# A helical minibinder against a DUF488 protein

The starting design is a 78-residue minibinder that lays its first and third helices against a DUF488 domain-containing protein from Alphaproteobacteria.

Target sequence: MYTLGYEGASVVDFIATLKRAGVSLLLDVRQLPQSRRPGFSKRVLSEALKEVGISYRHVRQLGDPKPGRDAARRGDMAEFRLIFNAHLKSDEAQIAIQEAAIVTREETVALMCYERAPKDCHRSIVAERIRDIVSVDIVHLGVHPS

Starting binder: QRKLSDSEINNYTMSFLEEYYENVDDGVTLEAIEELVKKTFKEKGLSDEDLEKVLKSLPDEKDYQDEVFKKEEEEENQ

Co-folded model of the target and the binder:
């Protein structure tokens, strides 16, 4: 299972990185799947991924809620982790984690969000929760410039 | 009138904000989205208390996201 952030990346290089890793399904764990970076808003990204045989799903239930985003914005990463871990205990997040674990058994999955560094992003916590259910390694990709 | 969880309030807020950004280039205003929120909550029989939570959150989330977008644009110009 992979994770990938698009901070500072072109959509062409982002998709090429996913292809090189053999990703077949991208799970978008952004609260809001919109971006000013060309190609990273949900509709355009989904269409571009489809053209290269990569499926796309937006999973808002695994996104970082506003209190967690506010804590991270202040630099309070401990508070961010407490808030996000609490969010993941909700019924909707637990259902989403179980569904993500099912597809991770059958597909080569990548989780996406904005942040370049996985330690700055909720996607690392989500990946760990999926790994707790399914025996997979976590590989944090970086976008490779073309 | 069913009371929404915090998670459901967030889902409504983010879904309406997504709708805003998908249509803003076509001239859709935040005020038009706020009217859509009111109409949707009335049609679903959702409470005025939960409606006010979404309407209060929506401009705050937009302001947050506009700062994120501004930062993204600054990175592209470097």
């Amino acid at each position: 299972m992979y994770t990938l952030g698009y901070e500072g990346a072109s959509v062409v290089d982002f998709i090429a990185t996913l292809k090189r890793a053999g990703v077949s399904l991208l799970l978008d764990v952004r609260q809001l799947p919109q971006s000013r970076r060309p190609g990273f808003s949900k509709r355009v990204l989904s269409e571009a991924l489809k053209e290269v045989g990569i499926s796309y799903r937006h999973v808002r239930q695994l996104g970082d809620p506003k209190p967690g985003r506010d804590a991270a914005r202040r630099g309070d990463m401990a508070e961010f982790r407490l808030i996000f871990n609490a969010h993941l205990k909700s019924d909707e997040a637990q259902i989403a984690i179980q569904e993500a674990a099912i597809v991770t058994r059958e597909e080569t999955v990548a989780l996406m969000c904005y942040e370049r560094a996985p330690k700055d992003c909720h996607r690392s916590i989500v990946a760990e929760r999926i790994r707790d259910i399914v025996s997979v390694d976590i590989v944090h990709l970086g976008v490779h410039p073309s | 009138q069913r009371k929404l969880s915090d998670s459901e309030i967030n889902n409504y807020t983010m879904s309406f904000l997504e709708e805003y950004y998908e249509n803003v280039d076509d001239g859709v205003t935040l005020e038009a989205i706020e009217e859509l929120v009111k109409k949707t909550f009335k049609e679903k029989g959702l409470s005025d208390e939960d409606l006010e939570k979404v309407l209060k959150s929506l401009p705050d989330e937009k302001d947050y996201q506009d700062e994120v977008f501004k930062k993204e644009e600054e990175e592209e110009n470097q």

Every structure here is predicted, and every binding outcome is computed from those structures rather than measured.

On binder helix 1, M14, L17, E18 and Y21 cover the target loop from Q31 to Q34, and E18 forms salt bridges with target K42 and R60. Helix 3 starts against a target helix bearing K66, R69 and R73, then runs past target loop residues S35, R36, R37 and Y114. Each variant is built from, and compared with, the incumbent, the best design so far.

## The central loop and the helix beside it

The L17W and F69E variant is predicted to bind far less tightly than the starting design. Binder L17 normally rests on target L32, and binder F69 on target Q34, S35 and R36. The variant has no reliable placement, so its contacts are unknown. Tryptophan may crowd the loop, and glutamate gives up a broad aromatic face, but the two effects cannot be separated.

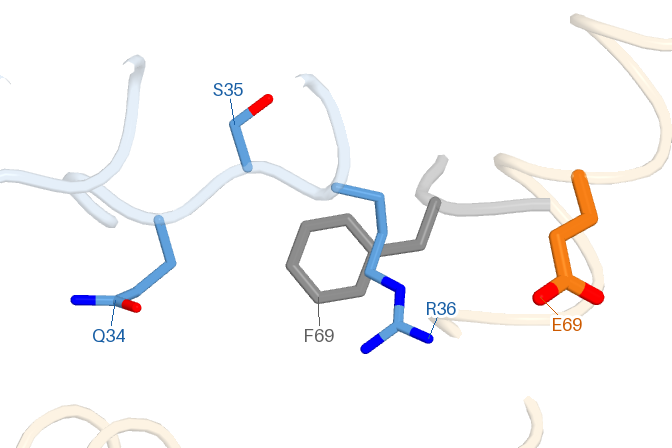
F69E overlaid on the incumbent's pose, with the old side chain in gray, the new one in orange and target Q34, S35 and R36 in blue. In every panel, a dashed line is a polar contact in that particular model; some don't hold up in repeat predictions, and the text doesn't count them.

If Y64E is introduced, predicted binding weakens sharply. The tyrosine lies against target R69 and R73, and with glutamate the binder no longer docks convincingly. An acid might seem a natural partner for arginines, but their flat guanidinium groups and aliphatic stems also suit a ring, which appears to matter more here.

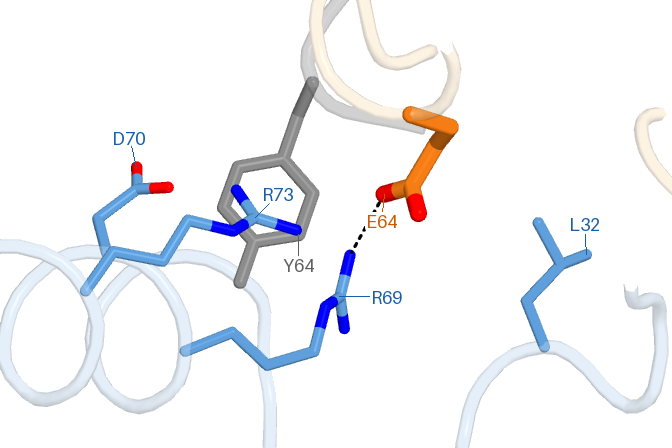
Y64E beside target L32, R69, D70 and R73.

## Along helix 3 and across to helix 1

The binder with E72M is expected to bind more avidly than the incumbent. Glutamate hydrogen-bonds to target S35 and the backbone of R36 and R37, and touches R37 and Y114. Methionine keeps only the Y114 contact. Elsewhere, binder E22 gains a hydrogen bond to target Q34 and a salt bridge to R43, while binder N10 and E75 lose hydrogen bonds. The local contacts do not explain the gain, which may reflect a shift in how the binder sits. E72M is carried forward.

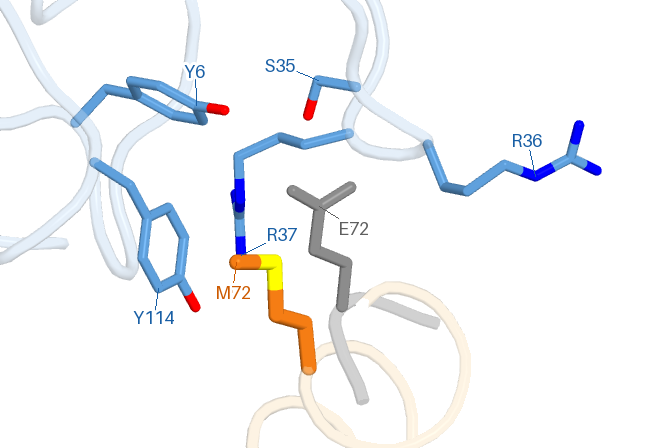
E72M among target Y6, S35, R36, R37 and Y114.

Were the binder to take on L17W and D25Y, the predicted result would be a large loss of binding. The pair replaces the leucine on target L32 and removes the salt bridge from binder loop residue D25 to target R36, leaving no trustworthy pose. L17W has now appeared in two poor variants, which casts suspicion on its bulk without isolating it.

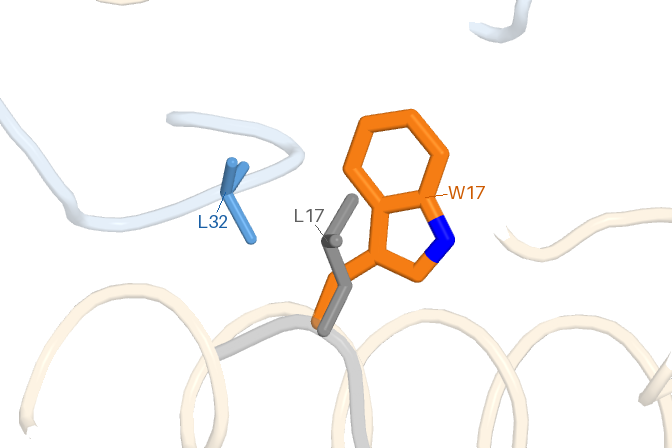
L17W overlaid on the incumbent's pose, next to target L32.

Computed binding strength for the Y64D and Q65Y variant is far lower than for the incumbent. Binder Y64 contacts target R69 and R73, and binder Q65 contacts target L32, but their replacements cannot be placed with confidence. Given Y64E, losing the ring at 64 could be explanation enough, so little can be concluded about Q65Y.

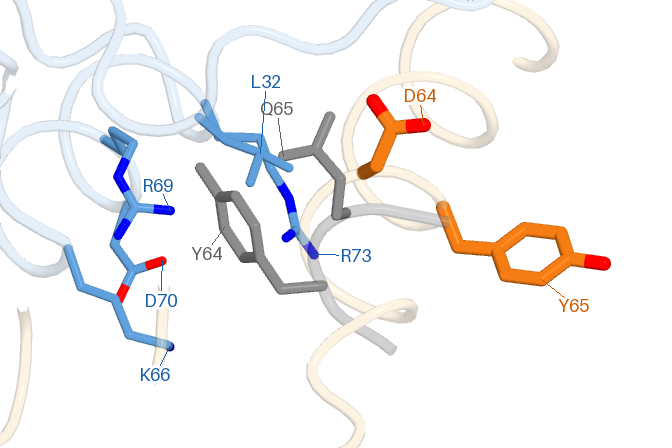
Y64D and Q65Y overlaid on the incumbent's pose, with target L32, K66, R69, D70 and R73.

With M72Q and E76L, modelled affinity drops steeply. In the incumbent, M72 leans on target Y114, while E76 hydrogen-bonds to that tyrosine and pairs with target R37. The variant finds no dependable pose. Disturbing both positions together may loosen this end of helix 3, though neither substitution can be blamed alone.

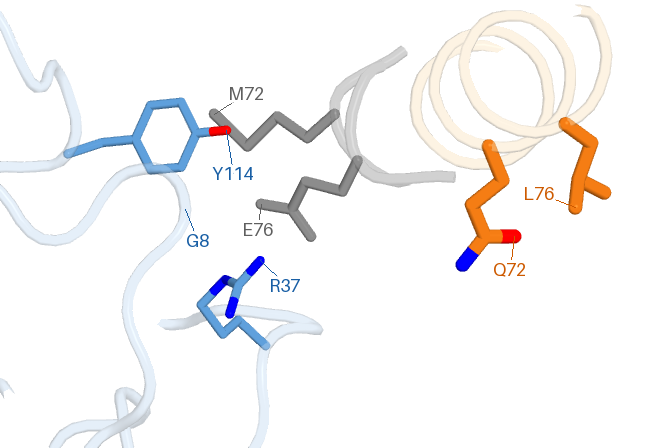
M72Q and E76L overlaid on the incumbent's pose, near target G8, R37 and Y114.

Taken together, Q65Y and M72E are predicted to give tighter binding than the incumbent. Binder Y65 keeps glutamine's contact with target L32 and also reaches target R69. The restored E72 hydrogen-bonds to target S35 and the R36 backbone, and the backbone of binder Y64 gains a hydrogen bond to target R73.

Both substitutions are kept, so the new incumbent differs from the start only by Q65Y. Its advantage over the start therefore belongs to that tyrosine, probably because the ring spans the gap between the target's loop and helix.

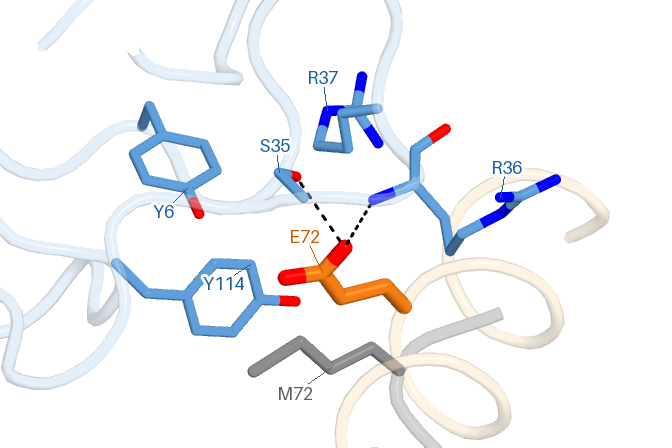
M72E with target Y6, S35, R36, R37 and Y114.

If E18T and Y64D are introduced, binding is expected to weaken greatly. Binder E18 lies against target P33 and Q34 and pairs with K42 and R60, salt bridges that a short, neutral threonine cannot make. Aspartate at 64 removes the ring from target K66, R69 and R73. No credible complex emerges, as with the earlier acids at 64, so the separate cost of E18T is unknown.

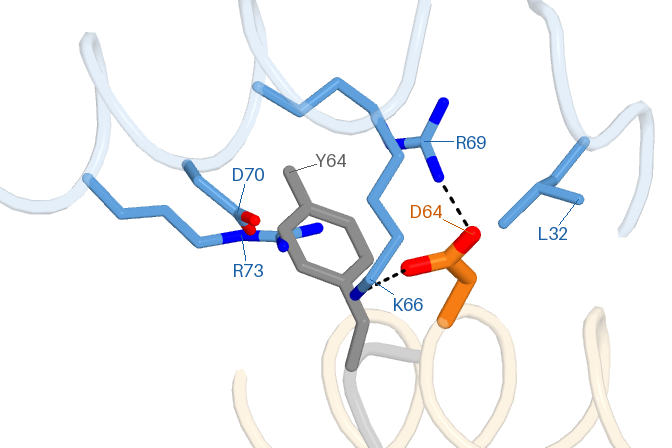
Y64D facing target L32, K66, R69, D70 and R73.

The binder with E72Y is predicted to bind about as avidly as the incumbent. Tyrosine retains contact with target Y114 but gives up the hydrogen bonds to target S35 and the R36 backbone. Meanwhile, binder E76 gains a salt bridge to target R37. The polar contacts at 72 seem replaceable, perhaps because neighbours compensate. The incumbent keeps E72.

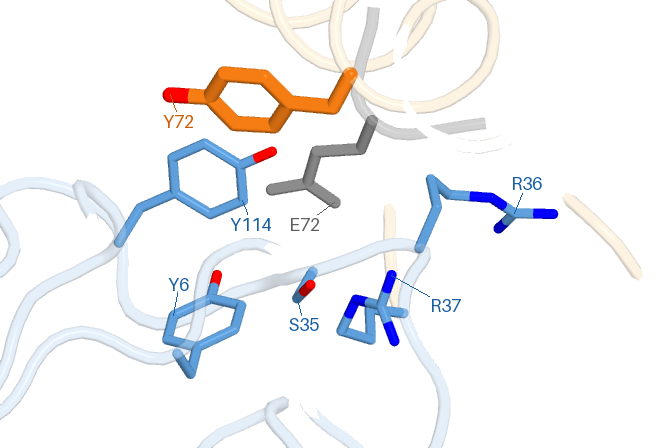
E72Y beside target Y6, S35, R36, R37 and Y114.

## Around target R60, R69 and R73

Were the binder to take on S15E and Y65E, a large loss of binding would be expected. Binder position 15 only grazes target R60 with either side chain. Glutamate at 65 still touches target L32 but loses R69 despite their opposite charges, and hydrogen bonds from binder N10 and the Y64 backbone disappear. Given the benefit of Q65Y, the missing ring is the likelier cause.

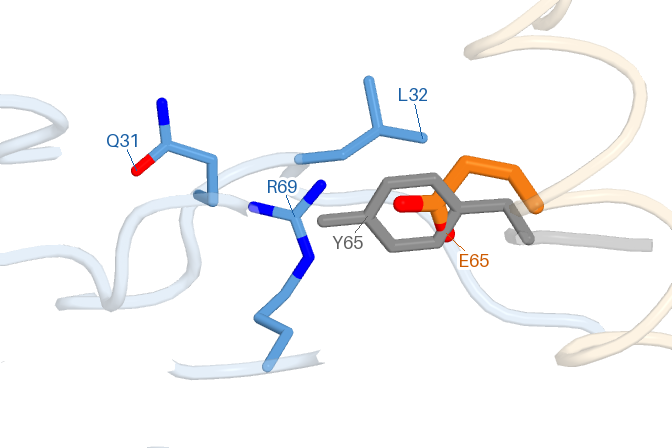
Y65E with target Q31, L32 and R69.

Predicted binding strength for the E61H and E67D variant is lower than for the incumbent. Histidine stays against target K66 but replaces the salt bridge to target R69 with a hydrogen bond. Binder D67 forms a salt bridge to target R73, which E67 only brushed. One reading is that this new ion pair cannot repay the one lost at 61, although binder Y64 also slips off target K66.

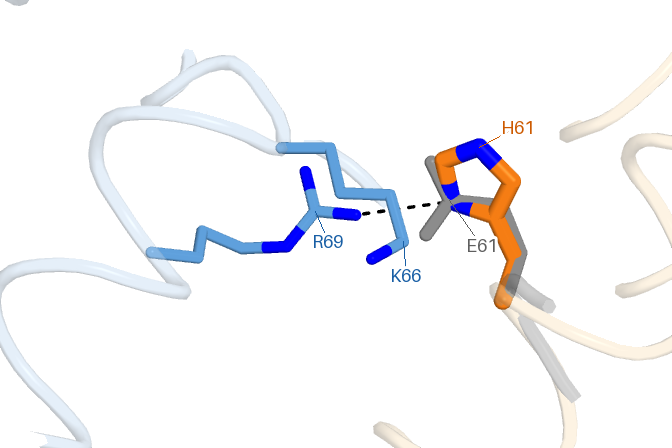
E61H next to target K66 and R69.

The S7N and E72Q variant's computed affinity is roughly maintained. Binder residue 7 touches target E92 either way. Glutamine at 72 behaves much as tyrosine did, keeping target Y114 and losing the hydrogen bonds to S35 and R36, while binder E76 again pairs with target R37. Position 72 apparently needs no charge in this setting. Neither substitution is kept.

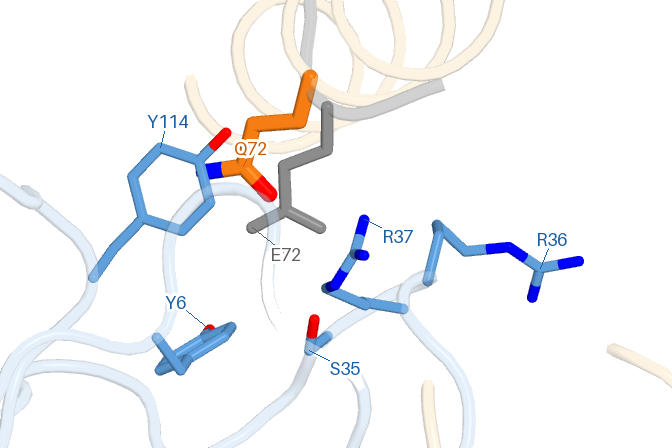
E72Q among target Y6, S35, R36, R37 and Y114.

Taken as a pair, N11E and Y64W are predicted to leave binding about as tight as the incumbent's. Binder E11 turns a hydrogen bond with target R60 into a salt bridge. Tryptophan preserves tyrosine's contacts with target K66, R69 and R73 and adds a hydrogen bond to D70. The extra contacts bring no clear gain and the incumbent stands, but the result fits a preference for an aromatic face at 64.

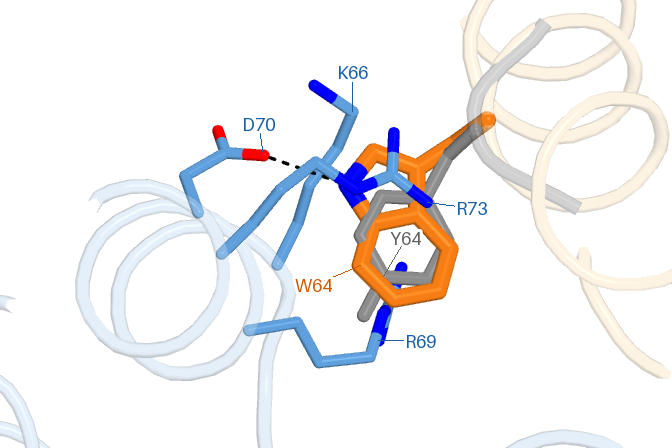
Y64W against target K66, R69, D70 and R73.

## The edges and middle of the interface

If V68F and E76L are introduced, predicted binding improves. Binder V68 has no consistent partner, whereas the larger phenylalanine reaches target Y114. Leucine at 76 settles against target R37 and P38, which glutamate only skimmed. Both add nonpolar contact, and either could supply the gain. E76L fared badly alongside M72Q, so a substitution should not be judged from one pairing. V68F and E76L both enter the incumbent.

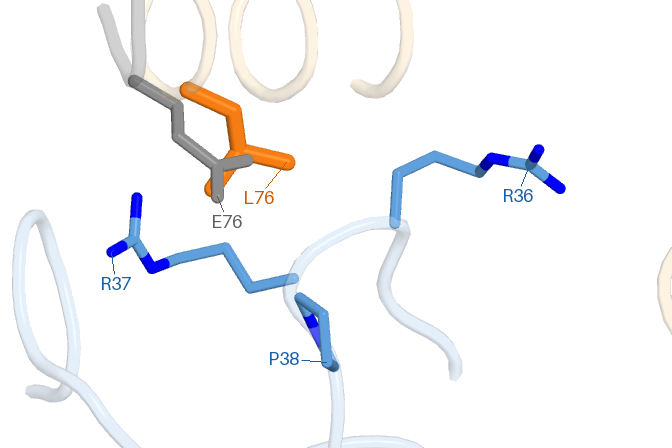
E76L beside target R36, R37 and P38.

The binder with E22I and E61R is expected to bind far less avidly than the incumbent. Binder position 22 makes only glancing contact with target Q34 before and after. Arginine at 61 still touches target K66, but it loses the salt bridge to R69 and brings positive charge to a basic patch. Together with the E61H variant, this suggests that the acid matters, though neither change at 61 is tested alone.

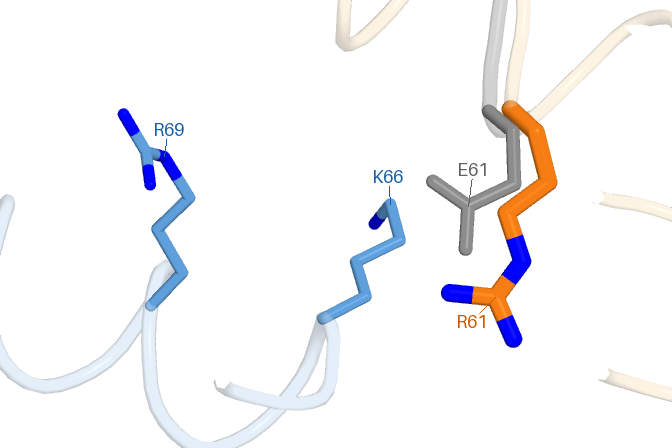
E61R facing target K66 and R69.

Were the binder to take on M14Y and Y65Q, the modelled result would be a severe loss of binding. Tyrosine at 14 keeps methionine's contacts with target Q31, L32 and R60 and adds a hydrogen bond to R69. Glutamine at 65 holds target L32 but loses R69. Binder F69 also leaves target L32, and binder D25 loses its salt bridge to target R36. Undoing Q65Y probably contributes, and the stiffer side chain at 14 may too.

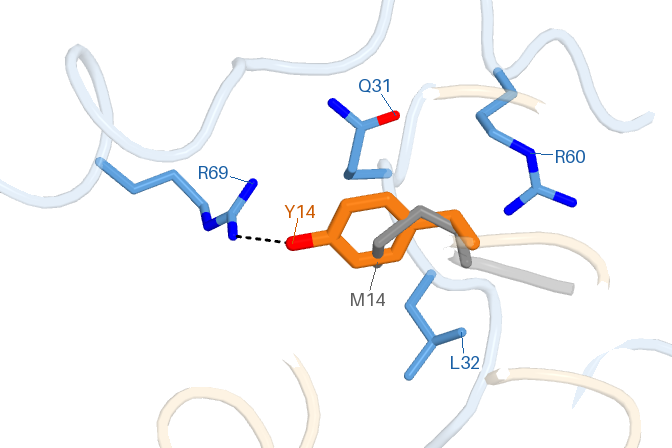
M14Y with target Q31, L32, R60 and R69.

## What the target wants

The best design of the series carries Q65Y, V68F and E76L. Its interface is modelled with confidence, and its predicted binding is far better than that of the start.

Final binder: QRKLSDSEINNYTMSFLEEYYENVDDGVTLEAIEELVKKTFKEKGLSDEDLEKVLKSLPDEKDYYDEFFKKEEEELNQ

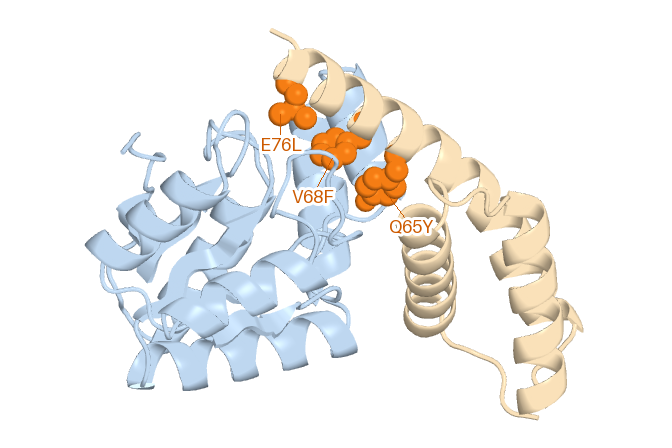
The whole final complex, with the target in pale blue, the binder in pale orange and binder Y65, F68 and L76 as orange spheres.

The predictions favor aromatic rings against the target's basic helix: tyrosine or tryptophan at binder position 64, and tyrosine at 65 spanning target L32 and R69. Farther along helix 3, they favor F68 and L76 as a pair, covering target Y114, R37 and P38. Binder position 72 is more permissive, accepting glutamate, methionine, tyrosine or glutamine depending on its surroundings.

On the weaker evidence of paired substitutions, they also favor keeping binder M14, L17 and F69 around target L32, along with the acids that form salt bridges: E18 to target K42 and R60, D25 to target R36, and E61 to target R69.

The predictions argue most clearly against an acid at binder position 64, and more tentatively against acids at 65 or 69, tryptophan at 17 and arginine at 61. Although this surface is rich in arginine, it appears to reward negative charge placed beside the binder's aromatic rings and to penalize charge that replaces them.